# Fitting an antibody to a bacterial lipoyl-binding domain

The surface this antibody covers is a run of strands and loops on a bacterial lipoyl-binding domain-containing protein. Nonpolar side chains and exposed backbone lie at its centre, with polar and charged groups around them.

Target sequence: MPNTVIKMPQLGESVAEGTIGRWLKKPGDRVERDEPLVEIQTDKVNAEVPSPVAGILQQILLPEGTTASVKTDMAIIGDESPDAASPPSASDAPGAQGPEGTTSQRTPLRRRR

Starting antibody Fv: VH: DVQLKQSGPGLVQPSQSLSITCTVSGFSLTSYHVHWVRQSPGKGLEWLGVILTNGETHYNAAFISRLTISKDNSKSQVFFKMNSLQANDTGIYYCGRQAGAISLDYWGQGTSVTVSS VL: DIQMTQTTSSLSASLGDRVTISCRASQDIRDYLNWYQQKPDGTVKLLIYYASNLASGVPSRFSGSGSGTDYSLTISNLEQEDIATYFCQQGHTFPLTFGGGTKLEIK

Folding the sequences together gives this model.
């Protein structure tokens, strides 16, 4: 089965982005369907986001404290054995060519002096 | 084979702009984030920023006023532009593919940049 | 920002030795600690990710350990090809930050 990409959820009608509060699982962990993966903070609510599938958490794509738009890729879950230890390749699947904005719209995480 | 190949100038005049193109093969820019890191004698390895699969960017605050990262998914190219270079910007600039635990599993060969006085 | 410290800047050892390189974070990074090898020609390679997982193609004589703020890279049975500078890096929070490096030489 192909890997499942976990995306930043829309946690309210007018919510356009969320901030990674804390990852509740680590790379290599087995997760069950509906098991909490990550705490997301938004302007309106904070929520735990569950896994939509059982599998192995293969990659975390956004570190804690990162603010990203709804539908931004956050994690990759594979459907393989619990002994998968290598960094998972997200895909050599046929490239999906979506429109790509190239101008930064994100503020830095922290200003350095 | 996963590969990141960098191109760009090696010698830059003060106050000029640095542009580097990172051309990737063996993976899609819609599937992996790409980071930029530099190495200098005075500060060692410094993270500069990342462009996500969806084209959003996050920058190190120290560089955000003069740094732009962009990409063209169809050409498998990531673009790095930094303005207003000074002598302390001399160093080796790398692009790198993100992997698990926010690691960089494949790096470009590096672009050596000297800012003349 | 999370400061990463490698207090040993250079290290000499003999072929066949076991060496340990230390890395300390200024705060808990919850095992989001990666190790890199930089060869003299500038080539950089991921060795260890998430504190202890061996990256693809890396010999098993490399291992990582630690937790919290204190992490170590161990190279067993040192070989000539291990002449390099070794960097730790935290992936816990942007900006990503690196240790200052430990240059390893073979006597």
């Amino acid at each position: 089965m192909p890997n499942t990409v976990i995306k930043m959820p829309q946690l309210g009608e007018s919510v356009a982005e969320g901030t990674i509060g804390r990852w509740l699982k680590k790379p290599g962990d087995r997760v069950e369907r509906d098991e909490p993966l990550v705490e997301i903070q938004t302007d309106k609510v904070n929520a735990e986001v569950p896994s939509p599938v059982a599998g192995i958490l293969q990659q975390i794509l956004l570190p804690e404290g990162t603010t990203a738009s709804v539908k931004t890729d956050m994690a990759i879950i594979g459907d393989e054995s619990p002994d998968a230890a290598s960094p998972p390749s997200a895909s050599d699947a046929p490239g999906a060519q979506g429109p790509e904005g190239t101008t930064s719209q994100r503020t830095p995480l922290r200003r350095r002096r | 084979d996963v590969q990141l190949k960098q191109s760009g100038p090696g010698l830059v005049q003060p106050s000029q702009s640095l542009s580097i193109t990172c051309t990737v093969s063996g993976f899609s820019l819609t599937s992996y984030h790409v980071h930029w890191v530099r190495q200098s004698p005075g500060k060692g390895l410094e993270w500069l920023g990342v462009i996500l699969t969806n084209g959003e960017t996050h920058y190190n605050a120290a560089f955000i006023s003069r740094l732009t990262i962009s990409k063209d998914n169809s050409k498998s190219q990531v673009f790095f532009k930094m303005n207003s270079l000074q002598a302390n910007d001399t160093g080796i600039y790398y692009c790198g593919r993100q992997a698990g635990a926010i690691s960089l599993d494949y790096w470009g060969q590096g672009t050596s940049v000297t800012v003349s006085s | 920002d999370i400061q990463m410290t490698q207090t040993t800047s250079s290290l000499s050892a003999s072929l066949g030795d076991r060496v340990t390189i230390s890395c300390r974070a200024s705060q808990d990074i919850r095992d989001y600690l990666n190790w890199y090898q930089q060869k003299p020609d500038g080539t950089v390679k991921l060795l260890i990710y998430y504190a202890s997982n061996l990256a693809s193609g890396v010999p098993s004589r490399f291992s990582g350990s630690g937790s919290g703020t204190d992490y170590s890279l161990t190279i067993s049975n040192l070989e000539q090809e291990d002449i390099a500078t070794y960097f730790c890096q935290q992936g816990h929070t942007f900006p990503l930050t690196f240790g200052g490096g430990t240059k390893l030489e073979i006597k």

All structures and outcomes here are computed predictions, untested by experiment. Numbering is sequential along each chain. Antibody residues are labelled heavy or light, and unlabelled residues belong to the target.

Initially, heavy Ile102 lies across Ile60, Leu61, Leu62 and Pro63. Light Arg30 and light His92 meet Glu64, while CDR-H2 hydrogen-bonds to Ser69, Thr72 and Asp73. Each mutant is made from, and compared with, the template, meaning the best design so far.

## Mutant 1

What does heavy T53I / light Y50V do to the starting design?

Result: Predicted binding is weaker, and the template stays. Heavy Thr53 hydrogen-bonds to Asp73, whereas isoleucine has no hydroxyl and only grazes it. Light Tyr50 rests against Lys26 and Pro27, but the shorter valine reaches only Pro27. Either loss could be responsible, and a new salt bridge from light Asp31 to Lys26 evidently does not compensate.

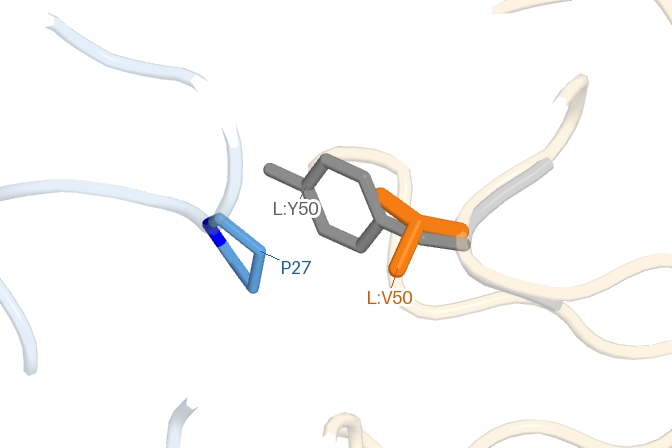
Light Y50V is overlaid beside Pro27, with the old side chain gray, the new one orange and the target blue. Dashes in these pictures mark polar contacts in a single prediction; some don't hold up in repeat predictions, and the text doesn't count them.

## Mutant 2

How does heavy Y59G, in CDR-H2, fare?

Result: It is predicted to be tolerated, but is not adopted. The tyrosine only brushes Leu109, so glycine has little contact to lose. The shifted antibody also gives up the salt bridge between light Asp1 and Arg112, suggesting that this pairing contributes little.

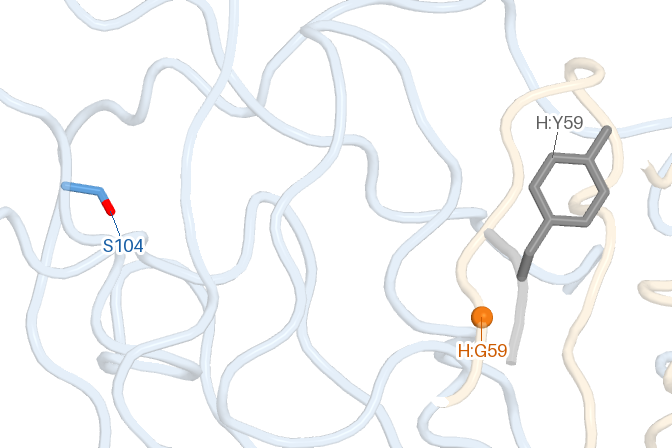
Heavy Y59G is shown with Ser104.

## Mutant 3

What follows from heavy T30S / light F94P?

Result: The pair is predicted to be severely damaging and is dropped. In the template, heavy Thr30 has no lasting target contact, while light Phe94 covers Pro63 and Thr66. The mutant cannot be placed reliably, so its contacts are unknown. Proline removes the aromatic ring and may distort CDR-L3, though its effect is not isolated.

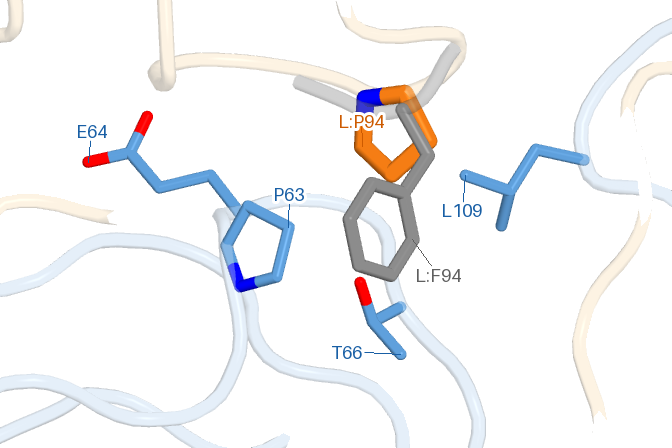
Light F94P is laid onto the template's pose near Pro63, Glu64, Thr66 and Leu109.

## Mutant 4

How does heavy T53H / heavy Q98R compare with the template?

Result: It is far inferior by the score and is discarded. Heavy Thr53 normally hydrogen-bonds to Asp73, and heavy Gln98 to the Leu61 backbone. Bulkier replacements may not fit these polar contacts, but no dependable arrangement of the complex emerges to test that idea.

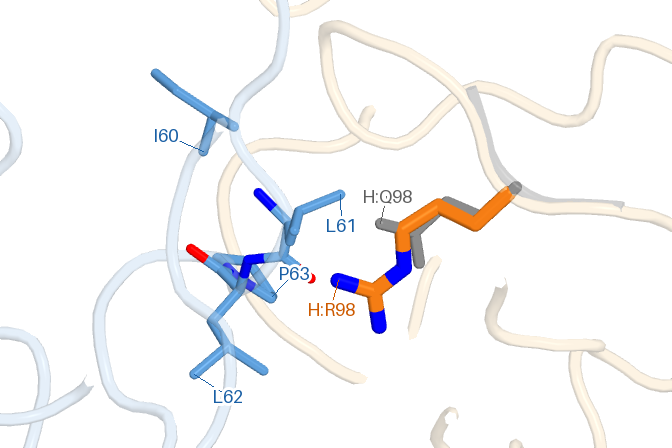
Heavy Q98R is laid onto the template's pose beside Ile60 through Pro63.

## Mutant 5

What happens with heavy I102F, in CDR-H3?

Result: The mutant is predicted to bind far worse, so isoleucine stays. Phenylalanine touches the same stretch, Ile60 through Pro63, but the antibody shifts. Light Tyr32 leaves Ile60, and light His92 loses its backbone hydrogen bond with Glu64. The ring probably takes up too much room at the centre, even though its nonpolar chemistry suits the surface.

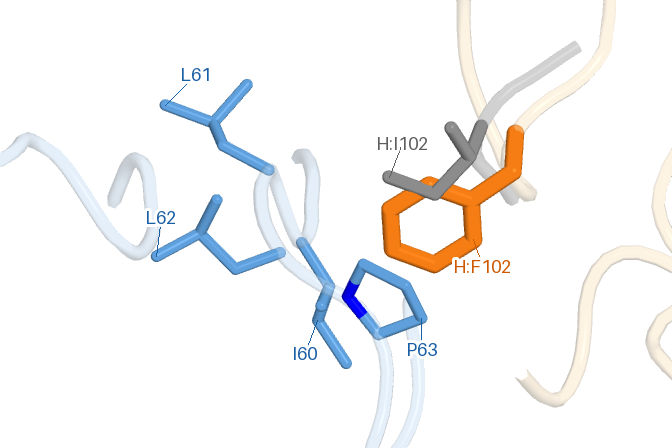
Heavy I102F is shown with Ile60, Leu61, Leu62 and Pro63.

## Mutant 6

What is the effect of heavy G55K / light G91R?

Result: Predicted binding is much weaker, and both glycines stay. Heavy Gly55 has no persistent target contact, and light Gly91 just reaches Pro63. No trustworthy placement is found for the mutant. Long, charged side chains could crowd the interface or disturb loop shapes that glycine allows.

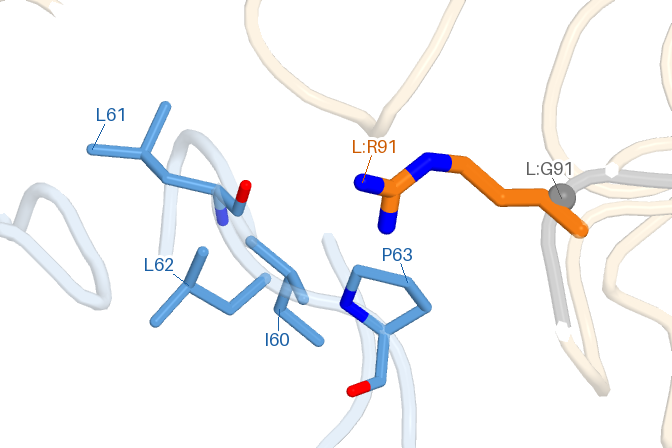
Light G91R is laid onto the template's pose near Ile60 through Pro63.

## Mutant 7

How does the design respond to light T93L, in CDR-L3?

Result: It becomes a poorer predicted binder, so the template stands. Threonine skims Pro63 and Glu64, while leucine presses against Glu64. A nonpolar side chain may be an unsuitable neighbour for a carboxylate, which prefers water or hydrogen-bond donors.

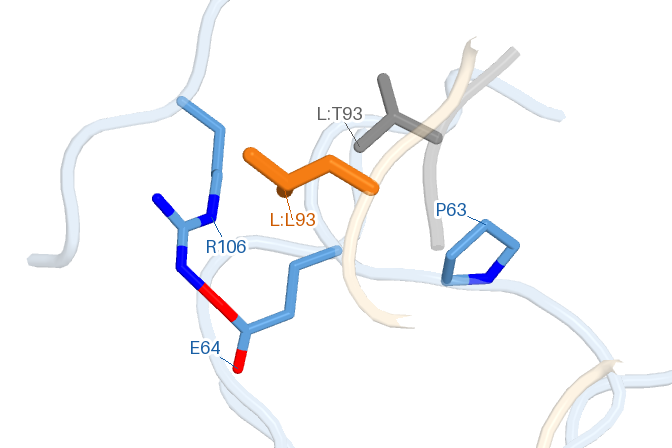
Light T93L is shown with Pro63, Glu64 and Arg106.

## Mutant 8

What comes of heavy F27H / light F94W?

Result: This mutant is inferior by the score and is set aside. Tryptophan keeps the contacts with Pro63 and Thr66 and adds a hydrogen bond to Thr66, while heavy position 27 makes no regular contact in either form. These contacts do not explain the decline, which might reflect tryptophan's bulk or altered packing within CDR-H1.

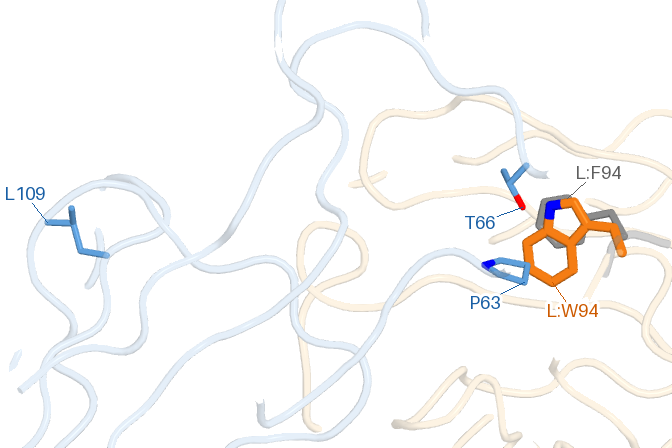
Light F94W is shown with Pro63, Thr66 and Leu109.

## Mutant 9

What does heavy A99S, in CDR-H3, change?

Result: Predicted binding is far stronger, and this mutant becomes the template. Serine, like alanine, only grazes Gln59, but its neighbours gain contacts as the antibody shifts. Heavy Gly100 forms a backbone-to-backbone hydrogen bond with Ile60, and heavy Ala101 meets Pro27. Serine may help the loop settle against the target strand. The salt bridge from light Asp1 to Arg112 is lost, again appearing dispensable.

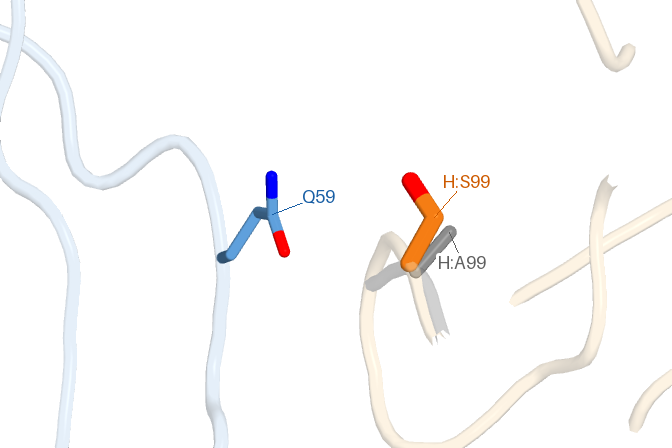
Heavy A99S is shown near Gln59, with the earlier antibody overlaid on the new pose.

## Mutant 10

With heavy Ser99 in place, how does heavy H33F / light T93Q fare?

Result: The pair is predicted to be advantageous, and both substitutions join the template. Heavy His33 touches Leu61 and hydrogen-bonds to its backbone. Phenylalanine gives up that bond but spreads across Leu61, Leu62 and Asp73, plausibly suiting the leucines. Light Gln93 stays as marginal a contact as threonine.

Elsewhere, light Arg30 and light His92 close against Glu64, while heavy Leu52, heavy Ala101 and heavy Ile102 ease away from Leu62, Pro27 and Leu61 respectively. Neither substitution can take the credit alone.

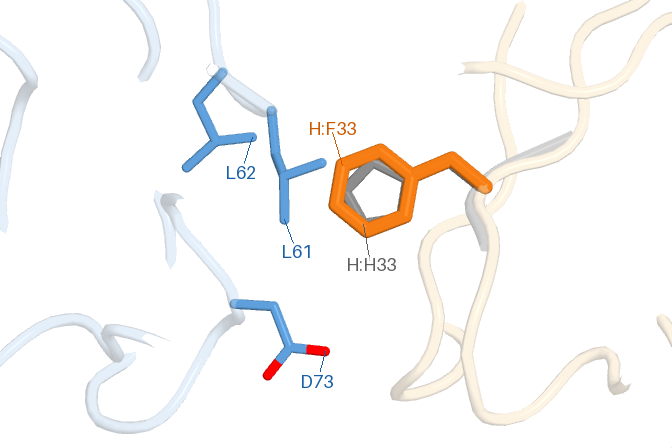
Heavy H33F is shown with Leu61, Leu62 and Asp73, with the earlier antibody overlaid.

## Mutant 11

What does heavy Y59L do to this template?

Result: Predicted binding is about the same, and the template is kept. Neither tyrosine nor leucine holds a contact with the target, which fits the indifference to glycine seen earlier.

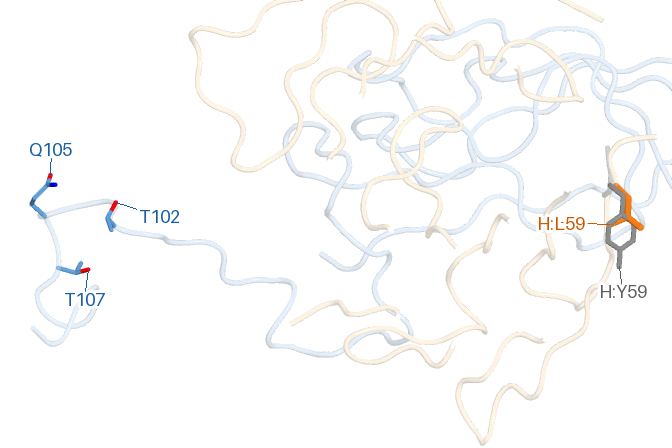
Heavy Y59L is shown with Thr102, Gln105 and Thr107.

## Mutant 12

Where does heavy H58F / heavy S99T leave the design?

Result: It is roughly level by the score, and neither substitution is retained. Heavy His58 brushes Thr66 and Thr67, whereas phenylalanine rests on Thr66 and Arg111. Heavy Thr99 turns a faint contact with Gln59 into a hydrogen bond and also bonds to the Asp83 backbone. The added contacts bring no clear gain, perhaps because they merely replace interactions with water.

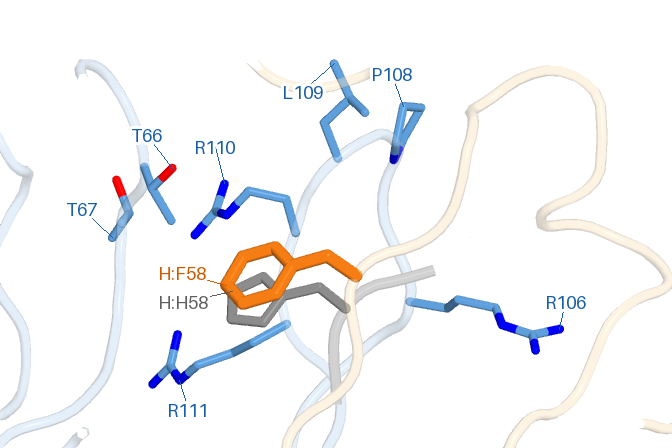
Heavy H58F is shown with target residues including Thr66, Thr67 and Arg111.

## Mutant 13

What follows from heavy L52F / heavy G55D, both in CDR-H2?

Result: The pair is predicted to be tolerated, leaving the template unchanged. Phenylalanine lies against Leu62 and Thr72, which leucine hardly reaches, and aspartate, like glycine, finds no stable partner. Heavy Glu56 and heavy His58 gain hydrogen bonds to the backbones of Ser69 and Thr67. The contacts do not reveal why no benefit follows.

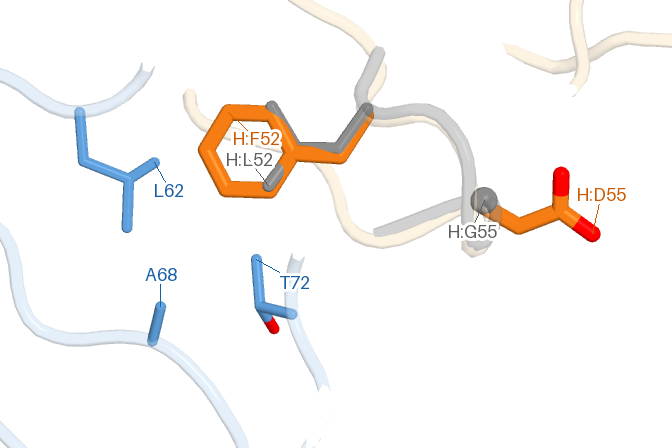
Heavy L52F / heavy G55D is shown near Leu62, Ala68 and Thr72, with the template overlaid.

## Mutant 14

What is the effect of light F94G?

Result: It is predicted to be highly damaging, so phenylalanine stays. Its ring covers Pro63 and Thr66, whereas glycine only skims Pro63 and Glu64. Other losses include the bond from heavy Gly100 to Ile60 and the contact of heavy Phe33 with Asp73. The ring probably helps seat the whole antibody, consistent with the earlier proline-containing mutant.

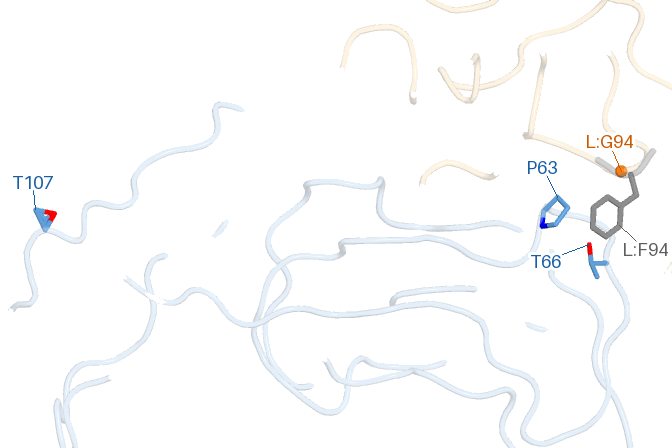
Light F94G is shown with Pro63, Thr66 and Thr107.

## Mutant 15

How does heavy Y59I compare with the template?

Result: It is predicted to bind about equally well and is not carried forward. Isoleucine, like tyrosine, has no sustained target contact. With glycine and leucine also tolerated, this side chain appears to matter little.

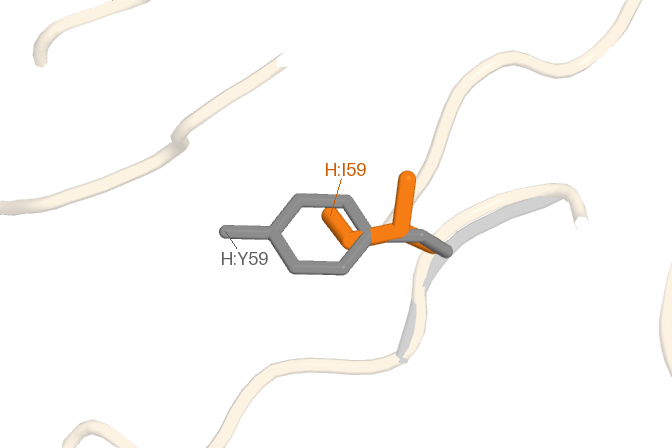
Heavy Y59I is shown with the template overlaid and no target residue close enough to draw.

## Mutant 16

What happens with light Y32I, in CDR-L1?

Result: The mutant is predicted to bind worse, and tyrosine remains. The ring reaches Ile60, while the shorter isoleucine loses touch with the target. Light Arg30 also loosens against Glu64. Renewed heavy-chain packing on Leu61 and Leu62 apparently cannot make up the difference.

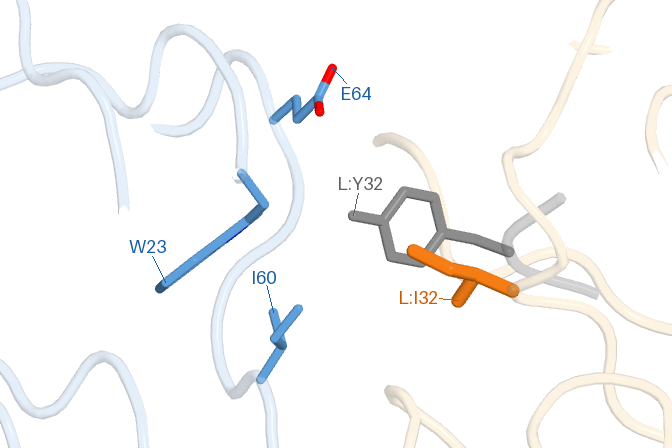
Light Y32I is shown with Trp23, Ile60 and Glu64.

## Mutant 17

What does light H92L, in CDR-L3, do?

Result: It gives a far poorer predicted binder and is dropped. Leucine preserves the backbone hydrogen bond and packing with Glu64, but cannot supply histidine's side-chain hydrogen bond, and the antibody sits differently. As with leucine at light position 93, the likely lesson is that Glu64 prefers polar neighbours.

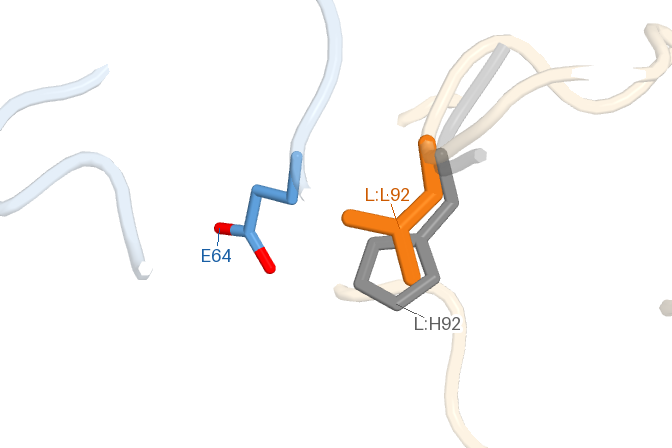
Light H92L is shown beside Glu64, with the template overlaid.

## Mutant 18

How does heavy N54K / heavy E56S fare?

Result: Predicted binding is much weaker, and the template holds. Heavy Asn54 and heavy Glu56 hydrogen-bond to Thr72 and Ser69 respectively, and both bonds vanish. The new lysine lies against Lys71, where like charges may repel, and serine seems too short to reach the target. Heavy Gly100 also loses its bond with Ileu60's backbone. The two substitutions' effects cannot be separated.

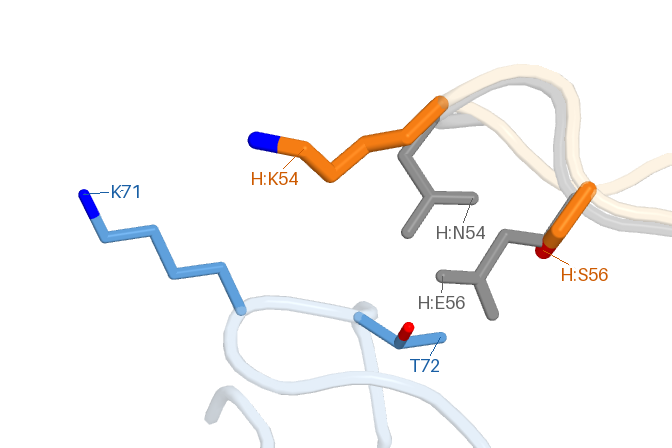
Heavy N54K / heavy E56S is shown near Lys71 and Thr72, with the template overlaid.

## What this target wants from a binder

The best design is mutant 10, carrying heavy H33F / heavy A99S / light T93Q. It is predicted to bind far better than the starting antibody, with a confidently modelled interface.

Final sequence: VH: DVQLKQSGPGLVQPSQSLSITCTVSGFSLTSYFVHWVRQSPGKGLEWLGVILTNGETHYNAAFISRLTISKDNSKSQVFFKMNSLQANDTGIYYCGRQSGAISLDYWGQGTSVTVSS VL: DIQMTQTTSSLSASLGDRVTISCRASQDIRDYLNWYQQKPDGTVKLLIYYASNLASGVPSRFSGSGSGTDYSLTISNLEQEDIATYFCQQGHQFPLTFGGGTKLEIK

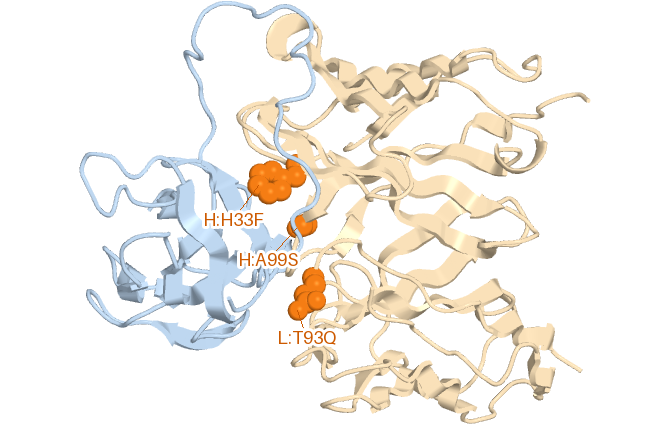
The final complex shows the target in pale blue and the antibody in pale orange, with substituted side chains as orange spheres.

The predictions favor a close fit along Ile60 through Glu64. CDR-H3 hydrogen-bonds to the exposed backbone through heavy Gln98, heavy Gly100 and heavy Ile102, apparently helped by a small hydroxyl-bearing residue at heavy 99. Isoleucine suits heavy 102, flanked by light Tyr32 on Ile60 and light Phe94 on Pro63 and Thr66. Heavy Phe33 covers the leucines, although its benefit is seen only together with light Gln93.

Around that centre, they favor polar partners: light His92 and light Arg30 for Glu64, and heavy Thr53, heavy Asn54 and heavy Glu56 for Asp73, Thr72 and Ser69. Of these, only light His92 is tested alone.

They disfavor phenylalanine at heavy 102, leucine beside Glu64, and removal of the rings at light 32 and light 94. Long, positively charged replacements at heavy 54, heavy 98 and light 91 are also suspect, though each is tried only in a pair. Heavy 59 accepts varied side chains, and extra contacts at the rim do not by themselves strengthen predicted binding.